Target sequence: MGEKQQAILMALNAIPEGHVTSYGEVARRAGLPGYARMVCRVLRDLPDRSTTPWWRVIRADGRFGMDEDCVAGREQRQRLRAEGVNMSASKVTGPWWQA

Starting binder, an 81-residue minibinder: MTKRERIIAFLKKREDKLKEIYREALKIAKEKGAPAMFRYLFRKLKPILNELAKKFDLDDYEAINELFIVLRKIRREVEKE

Computed backbone of the complex, before any changes:
């Protein structure tokens, strides 16, 4: 596993329960500003055995990255709701991961 | 004991070191921001991660999973102080 990939995994696993963050913020905390697309690739490529909290990552504008009509999009919403995240059908309002 | 229980015991023996690492990482975050915090944290956790992976024959995903289960508990404890 490459150093950038590992740094992104570390940042992802640091996201606290009941909070959300953006793809860009994960990249910034991994020391990789501007690498939001690489965060997307890391999340896409997570193996089933991973417990990395992928559902806590959303778009910076608060919208979900995945459609409600796909299994992963429904699971993301279910997990965020179970963690007490404030959300509507289309948008998360918080709480956001604070530095 | 199960493999999971042995992994937890391994990491529990290192709890004081992990708390010290996390407290220093928080200081760095306050002074220099999150990228500097994670650079420090990654550097300090890597030897423990490598030892864990080798001892229990874990790949990187599995080792990170197990380490961060413990680190999340430590985070809660330190942040309540």

The target was a methylated-DNA–protein-cysteine methyltransferase from a Moraxellaceae bacterium. The site comprised its N-terminal helix, including Leu9, Met10, Asn13 and Ala14, the loop from Leu46 to Thr52, and a patch around Arg29 and Trp97. The binder approached it mainly with helices 2 and 3. All structures and binding changes described here were computed, not measured. Each round edited the parent, the best design up to that point.

Round 1 set Phe68→Leu/Arg75→Ile against the parent, and the predicted advantage went to the parent by a wide margin. In binder helix 3, Phe68 had rested on target Met10, Asn13 and Ala14, while Arg75 had hydrogen-bonded to the target's Ala14 backbone and touched its Pro16. The variant could not be placed reliably. Either the smaller hydrophobic surface or the missing hydrogen-bond donor could have been responsible.

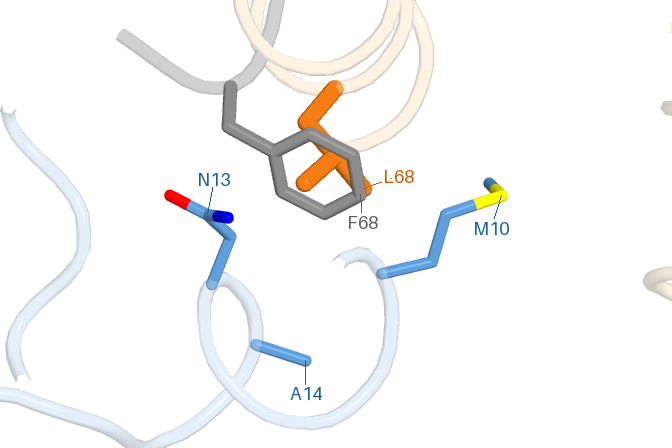
Phe68→Leu beside target Met10, Asn13 and Ala14, with the old side chain gray, the new one orange and target residues blue. Here and below, any dashes link polar atoms that lie close in one sampled model; only those that persist from model to model count as bonds in the text.

In round 2, Tyr61→Phe appeared unfavorable to predicted binding. The helix 3 ring still lay against target Leu9, Leu46 and Pro47, but without its hydroxyl it no longer touched target Met1. Binder Ala34 and Arg75 also lost packing contacts, so the cost may not have been purely local.

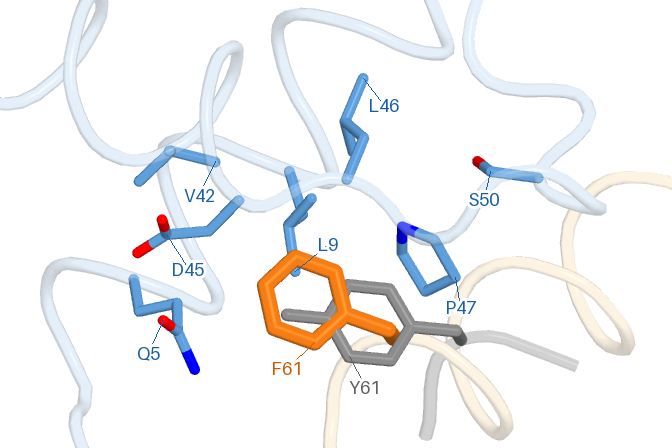
Tyr61→Phe near target Leu9, Leu46 and Pro47.

Round 3 introduced Glu62→Asp/Asn65→Ser, which left the modelled interaction about as strong as before. In helix 3, Asn65 had packed against target Ser50 and Thr51 and hydrogen-bonded to target Arg49 and Thr51; serine kept only a bond to Thr51. Asp62 formed a salt bridge with target Arg49, which Glu62 had merely grazed, possibly offsetting the loss.

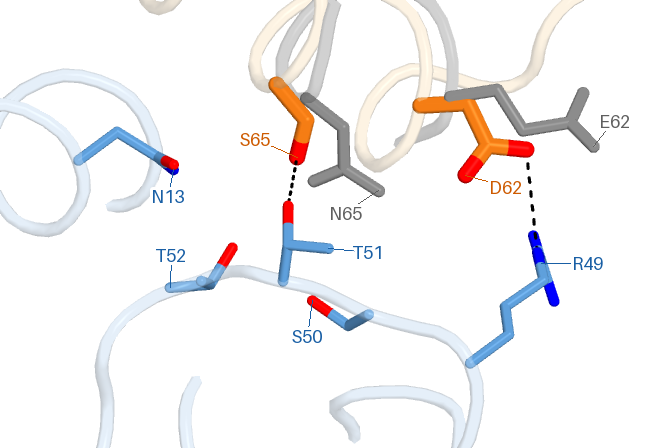
Glu62→Asp/Asn65→Ser beside target Arg49, Ser50 and Thr51.

The round 4 pair, Phe42→Asp/Arg72→Ser, fell far below the parent in predicted binding. No dependable pose emerged. Phe42 in helix 2 had covered target Met10, and Arg72 in helix 3 had hydrogen-bonded to target Asn13. A carboxylate is a poor partner for methionine and was a plausible cause, although the edits were not separated.

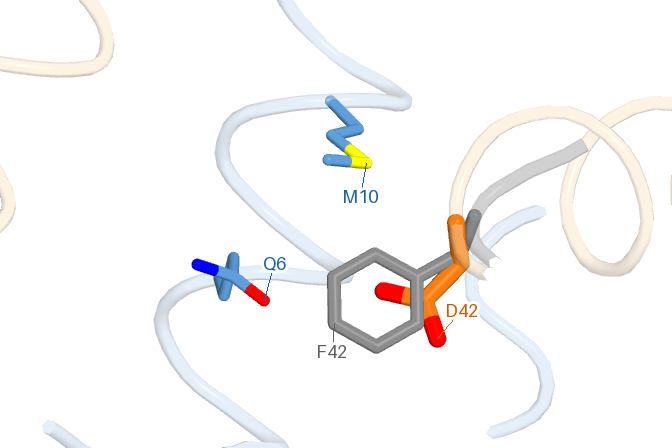
Phe42→Asp near target Gln6 and Met10.

In round 5, the Asp59→Glu/Asn65→Thr variant was predicted to bind less tightly than the parent. Lengthening binder loop residue 59 coincided with loss of its salt bridge to target Arg49, and Thr65 only brushed target Thr51 and Thr52. Binder Glu62 took up a bridge to Arg49, but apparently this did not replace the lost hydrogen bonds.

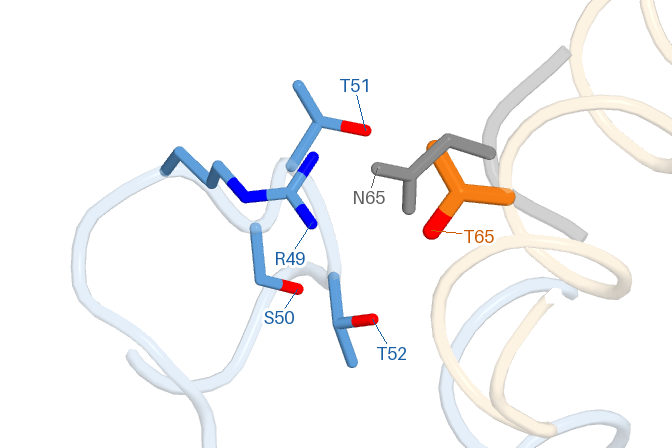
Asn65→Thr beside target Arg49, Ser50, Thr51 and Thr52.

Round 6 compared Asn65→Trp with the parent, and the prediction favored the parent. Tryptophan packed on and hydrogen-bonded to target Thr51 but gave up asparagine's bonds to the loop backbone. A bulky ring seemed poorly matched to this polar stretch.

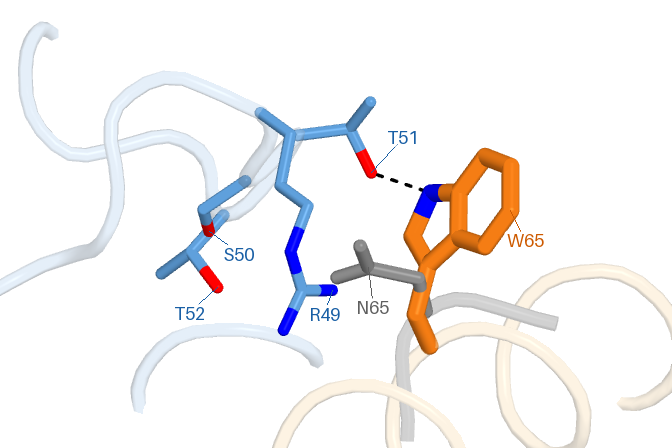
Asn65→Trp beside target Arg49, Ser50 and Thr51.

In round 7, Ala34→Pro appeared favorable to predicted binding, and the variant became the parent. Both residues packed against target Arg29, so the contacts did not explain the gain. Proline may have steadied the start of helix 2, where its constrained backbone is readily accommodated.

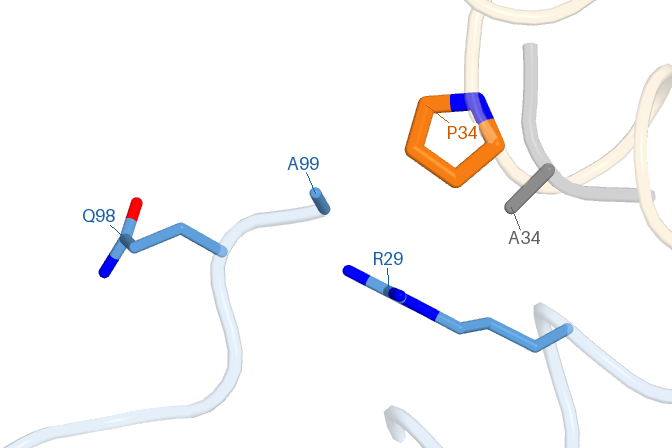
Ala34→Pro near target Arg29, Gln98 and Ala99.

Round 8 added Ile64→Val/Asn65→Glu, which strengthened the modelled interaction and was carried forward with Pro34. In helix 3, valine retained isoleucine's packing on target Leu9, Met10 and Asn13. Glu65 hydrogen-bonded to target Ser50 and Thr52 and to the backbone of Thr51 and Thr52, and binder Asp60 gained a bond to the target's Met1 backbone. A carboxylate suits a loop lined with hydroxyls and backbone amides, but neither edit was tested alone.

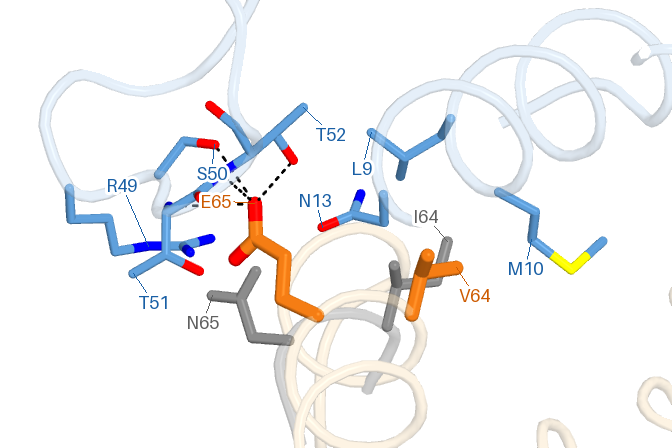
Ile64→Val/Asn65→Glu with target Leu9, Met10, Asn13 and the Arg49–Thr52 loop.

In round 9, Ala29→Glu/Lys46→Leu greatly underperformed the parent in predicted binding. Binder Lys46, in helix 2, had formed a salt bridge with target Glu3, whereas leucine scarcely reached target Gln6. Binder Glu29, in helix 1, made a new contact with target Ala99. The missing charge pair was a likely contributor.

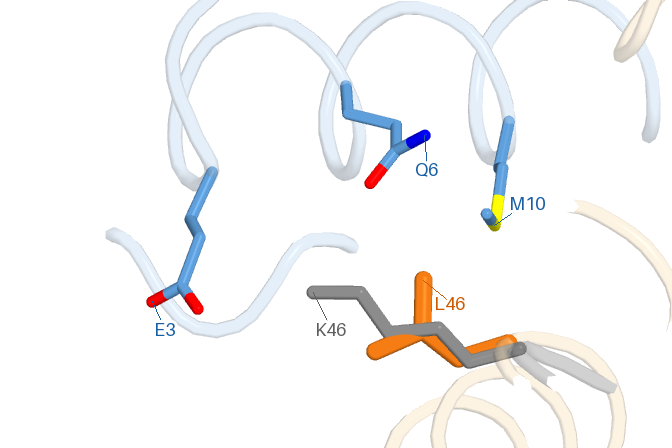
Lys46→Leu near target Glu3, Gln6 and Met10.

The round 10 variant, Asp16→Glu/Lys46→Leu, was expected to bind less tightly than the parent. Binder position 16, in helix 1, made no lasting target contact with either side chain. Leu46 now packed on target Glu3 and Met10, but the salt bridge was again absent, and binder Pro34, Phe38 and Arg75 lost contacts. Added hydrophobic packing did not appear to compensate.

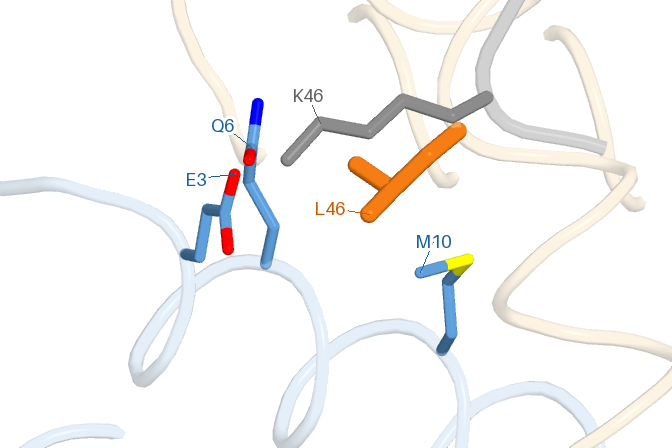
Lys46→Leu with target Glu3, Gln6 and Met10.

Round 11 set Lys46→Leu/Phe68→Met against the parent, which held a large predicted advantage. Leu46 packed on target Gln6 and Met10 in place of the salt bridge. Binder Met68 kept contact with target Asn13 and Ala14 but not Met10, suggesting that a flexible chain covered this surface less well than a ring. Both edits could have contributed.

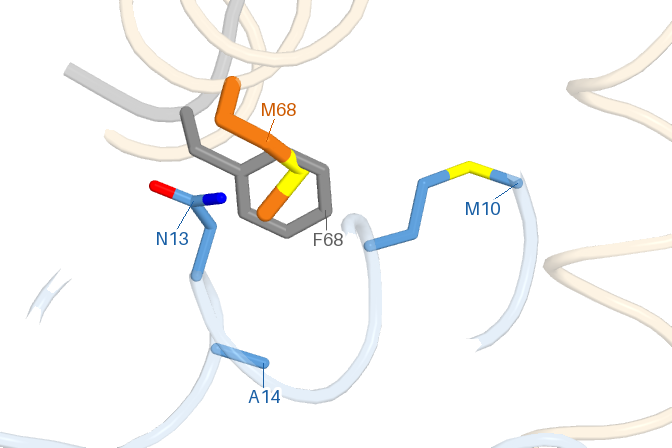
Phe68→Met beside target Met10, Asn13 and Ala14.

In round 12, Val64→Glu proved highly unfavorable to predicted binding, and the variant's position on the target became uncertain. Valine had sat against target Leu9, Met10 and Asn13. Burying a charge on this largely hydrophobic patch was probably too costly.

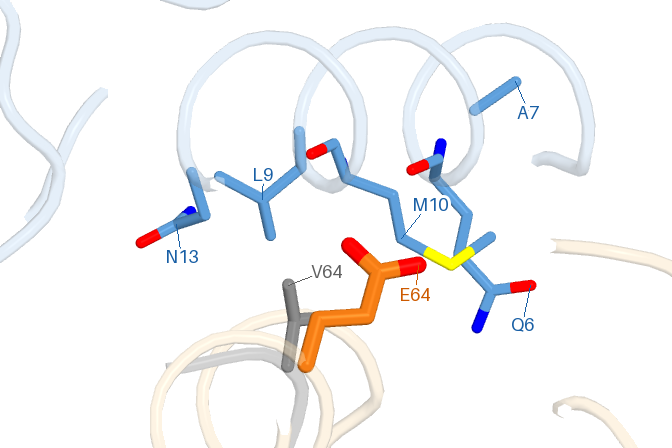
Val64→Glu, laid onto the earlier design's pose, with target Leu9, Met10 and Asn13.

The round 13 edit, Phe42→Met, weakened the modelled interaction. Phenylalanine had packed on target Met10 and Ala11; methionine touched target Gln6, Ala7 and Met10. Binder Phe38 picked up target Ala11 but lost Trp97. The rigid ring may have supported the surrounding packing better, even though the replacement remained hydrophobic.

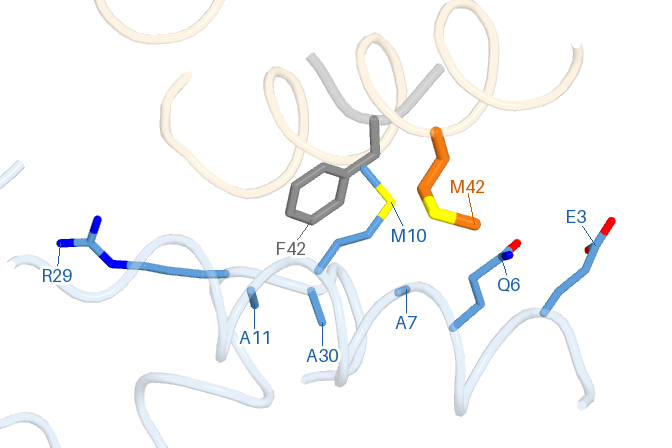
Phe42→Met among target Gln6, Ala7, Met10 and Ala11.

In round 14, Asn50→Lys roughly matched the parent in predicted binding and was not retained. Neither side chain at this helix 2 position engaged the target steadily, consistent with the neutral result. Binder Leu49 shifted from target Gln6 to Met10, and binder Arg75 lost its backbone hydrogen bond without evident cost.

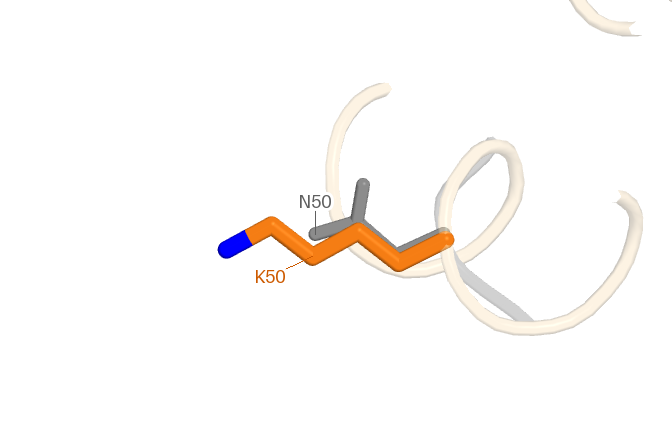
Asn50→Lys, with no target residue close enough to be drawn.

The round 15 variant, Tyr61→Phe/Arg72→Asn, was predicted to bind about as tightly as the parent, which was kept. Unlike in round 2, Phe61 preserved all of tyrosine's packing, including that on target Met1. Asn72 maintained the hydrogen bond to the target's Asn13 backbone. The value of the tyrosine hydroxyl thus seemed to depend on context.

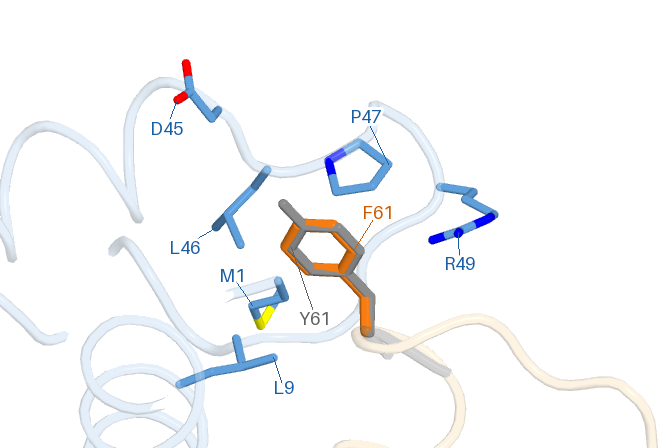
Tyr61→Phe with target Met1, Leu9, Leu46 and Pro47.

Round 16 compared Phe38→Tyr/Arg72→Glu with the parent, and the prediction was a tie. In helix 2, Tyr38 stayed on target Arg29 and Trp97 but left Ala14. Glu72 lost the bond to target Asn13 and only skimmed target Pro16. A new salt bridge between binder Arg76 and target Glu17 may have balanced these losses.

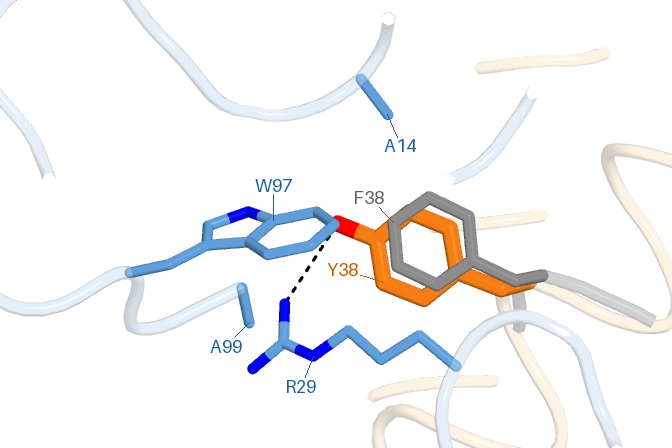
Phe38→Tyr near target Ala14, Arg29 and Trp97.

The best design overall was that of round 8, carrying Ala34→Pro/Ile64→Val/Asn65→Glu. Its interface was modelled with confidence, and its predicted binding far exceeded that of the starting binder.

Final sequence: MTKRERIIAFLKKREDKLKEIYREALKIAKEKGPPAMFRYLFRKLKPILNELAKKFDLDDYEAVEELFIVLRKIRREVEKE

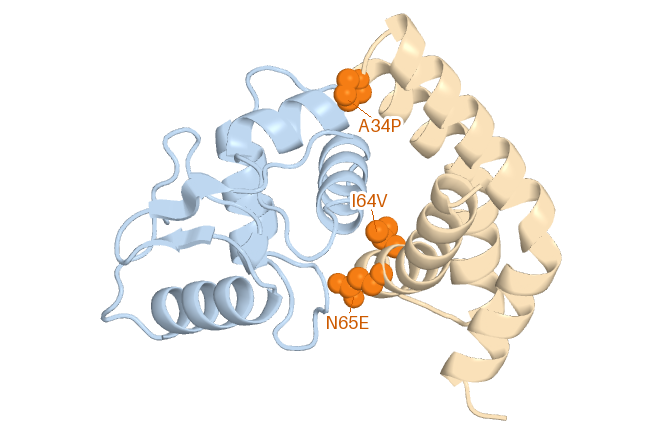
The final complex, with the target pale blue, the binder pale orange and side chains that differ from the start as orange spheres.

Overall, the predictions favored hydrophobic cover over the target's N-terminal helix: phenylalanine at binder positions 42 and 68 and a branched nonpolar residue at 64. Aromatic rings at 38 and 61 flanked this core, with tyrosine the safer choice at 61, and proline was preferred at 34. Around the core, the favored design paired binder Lys46 with target Glu3 and binder Asp59 with target Arg49, and offered Glu65 to the target's Ser50–Thr52 loop. Binder positions 50 and 72 appeared tolerant in several variants. The predictions argued against a charge at 64, methionine at 42 and tryptophan at 65. Variants that placed an acid at 42, removed the ring at 68 or put leucine at 46 also fared poorly, although each carried a second edit.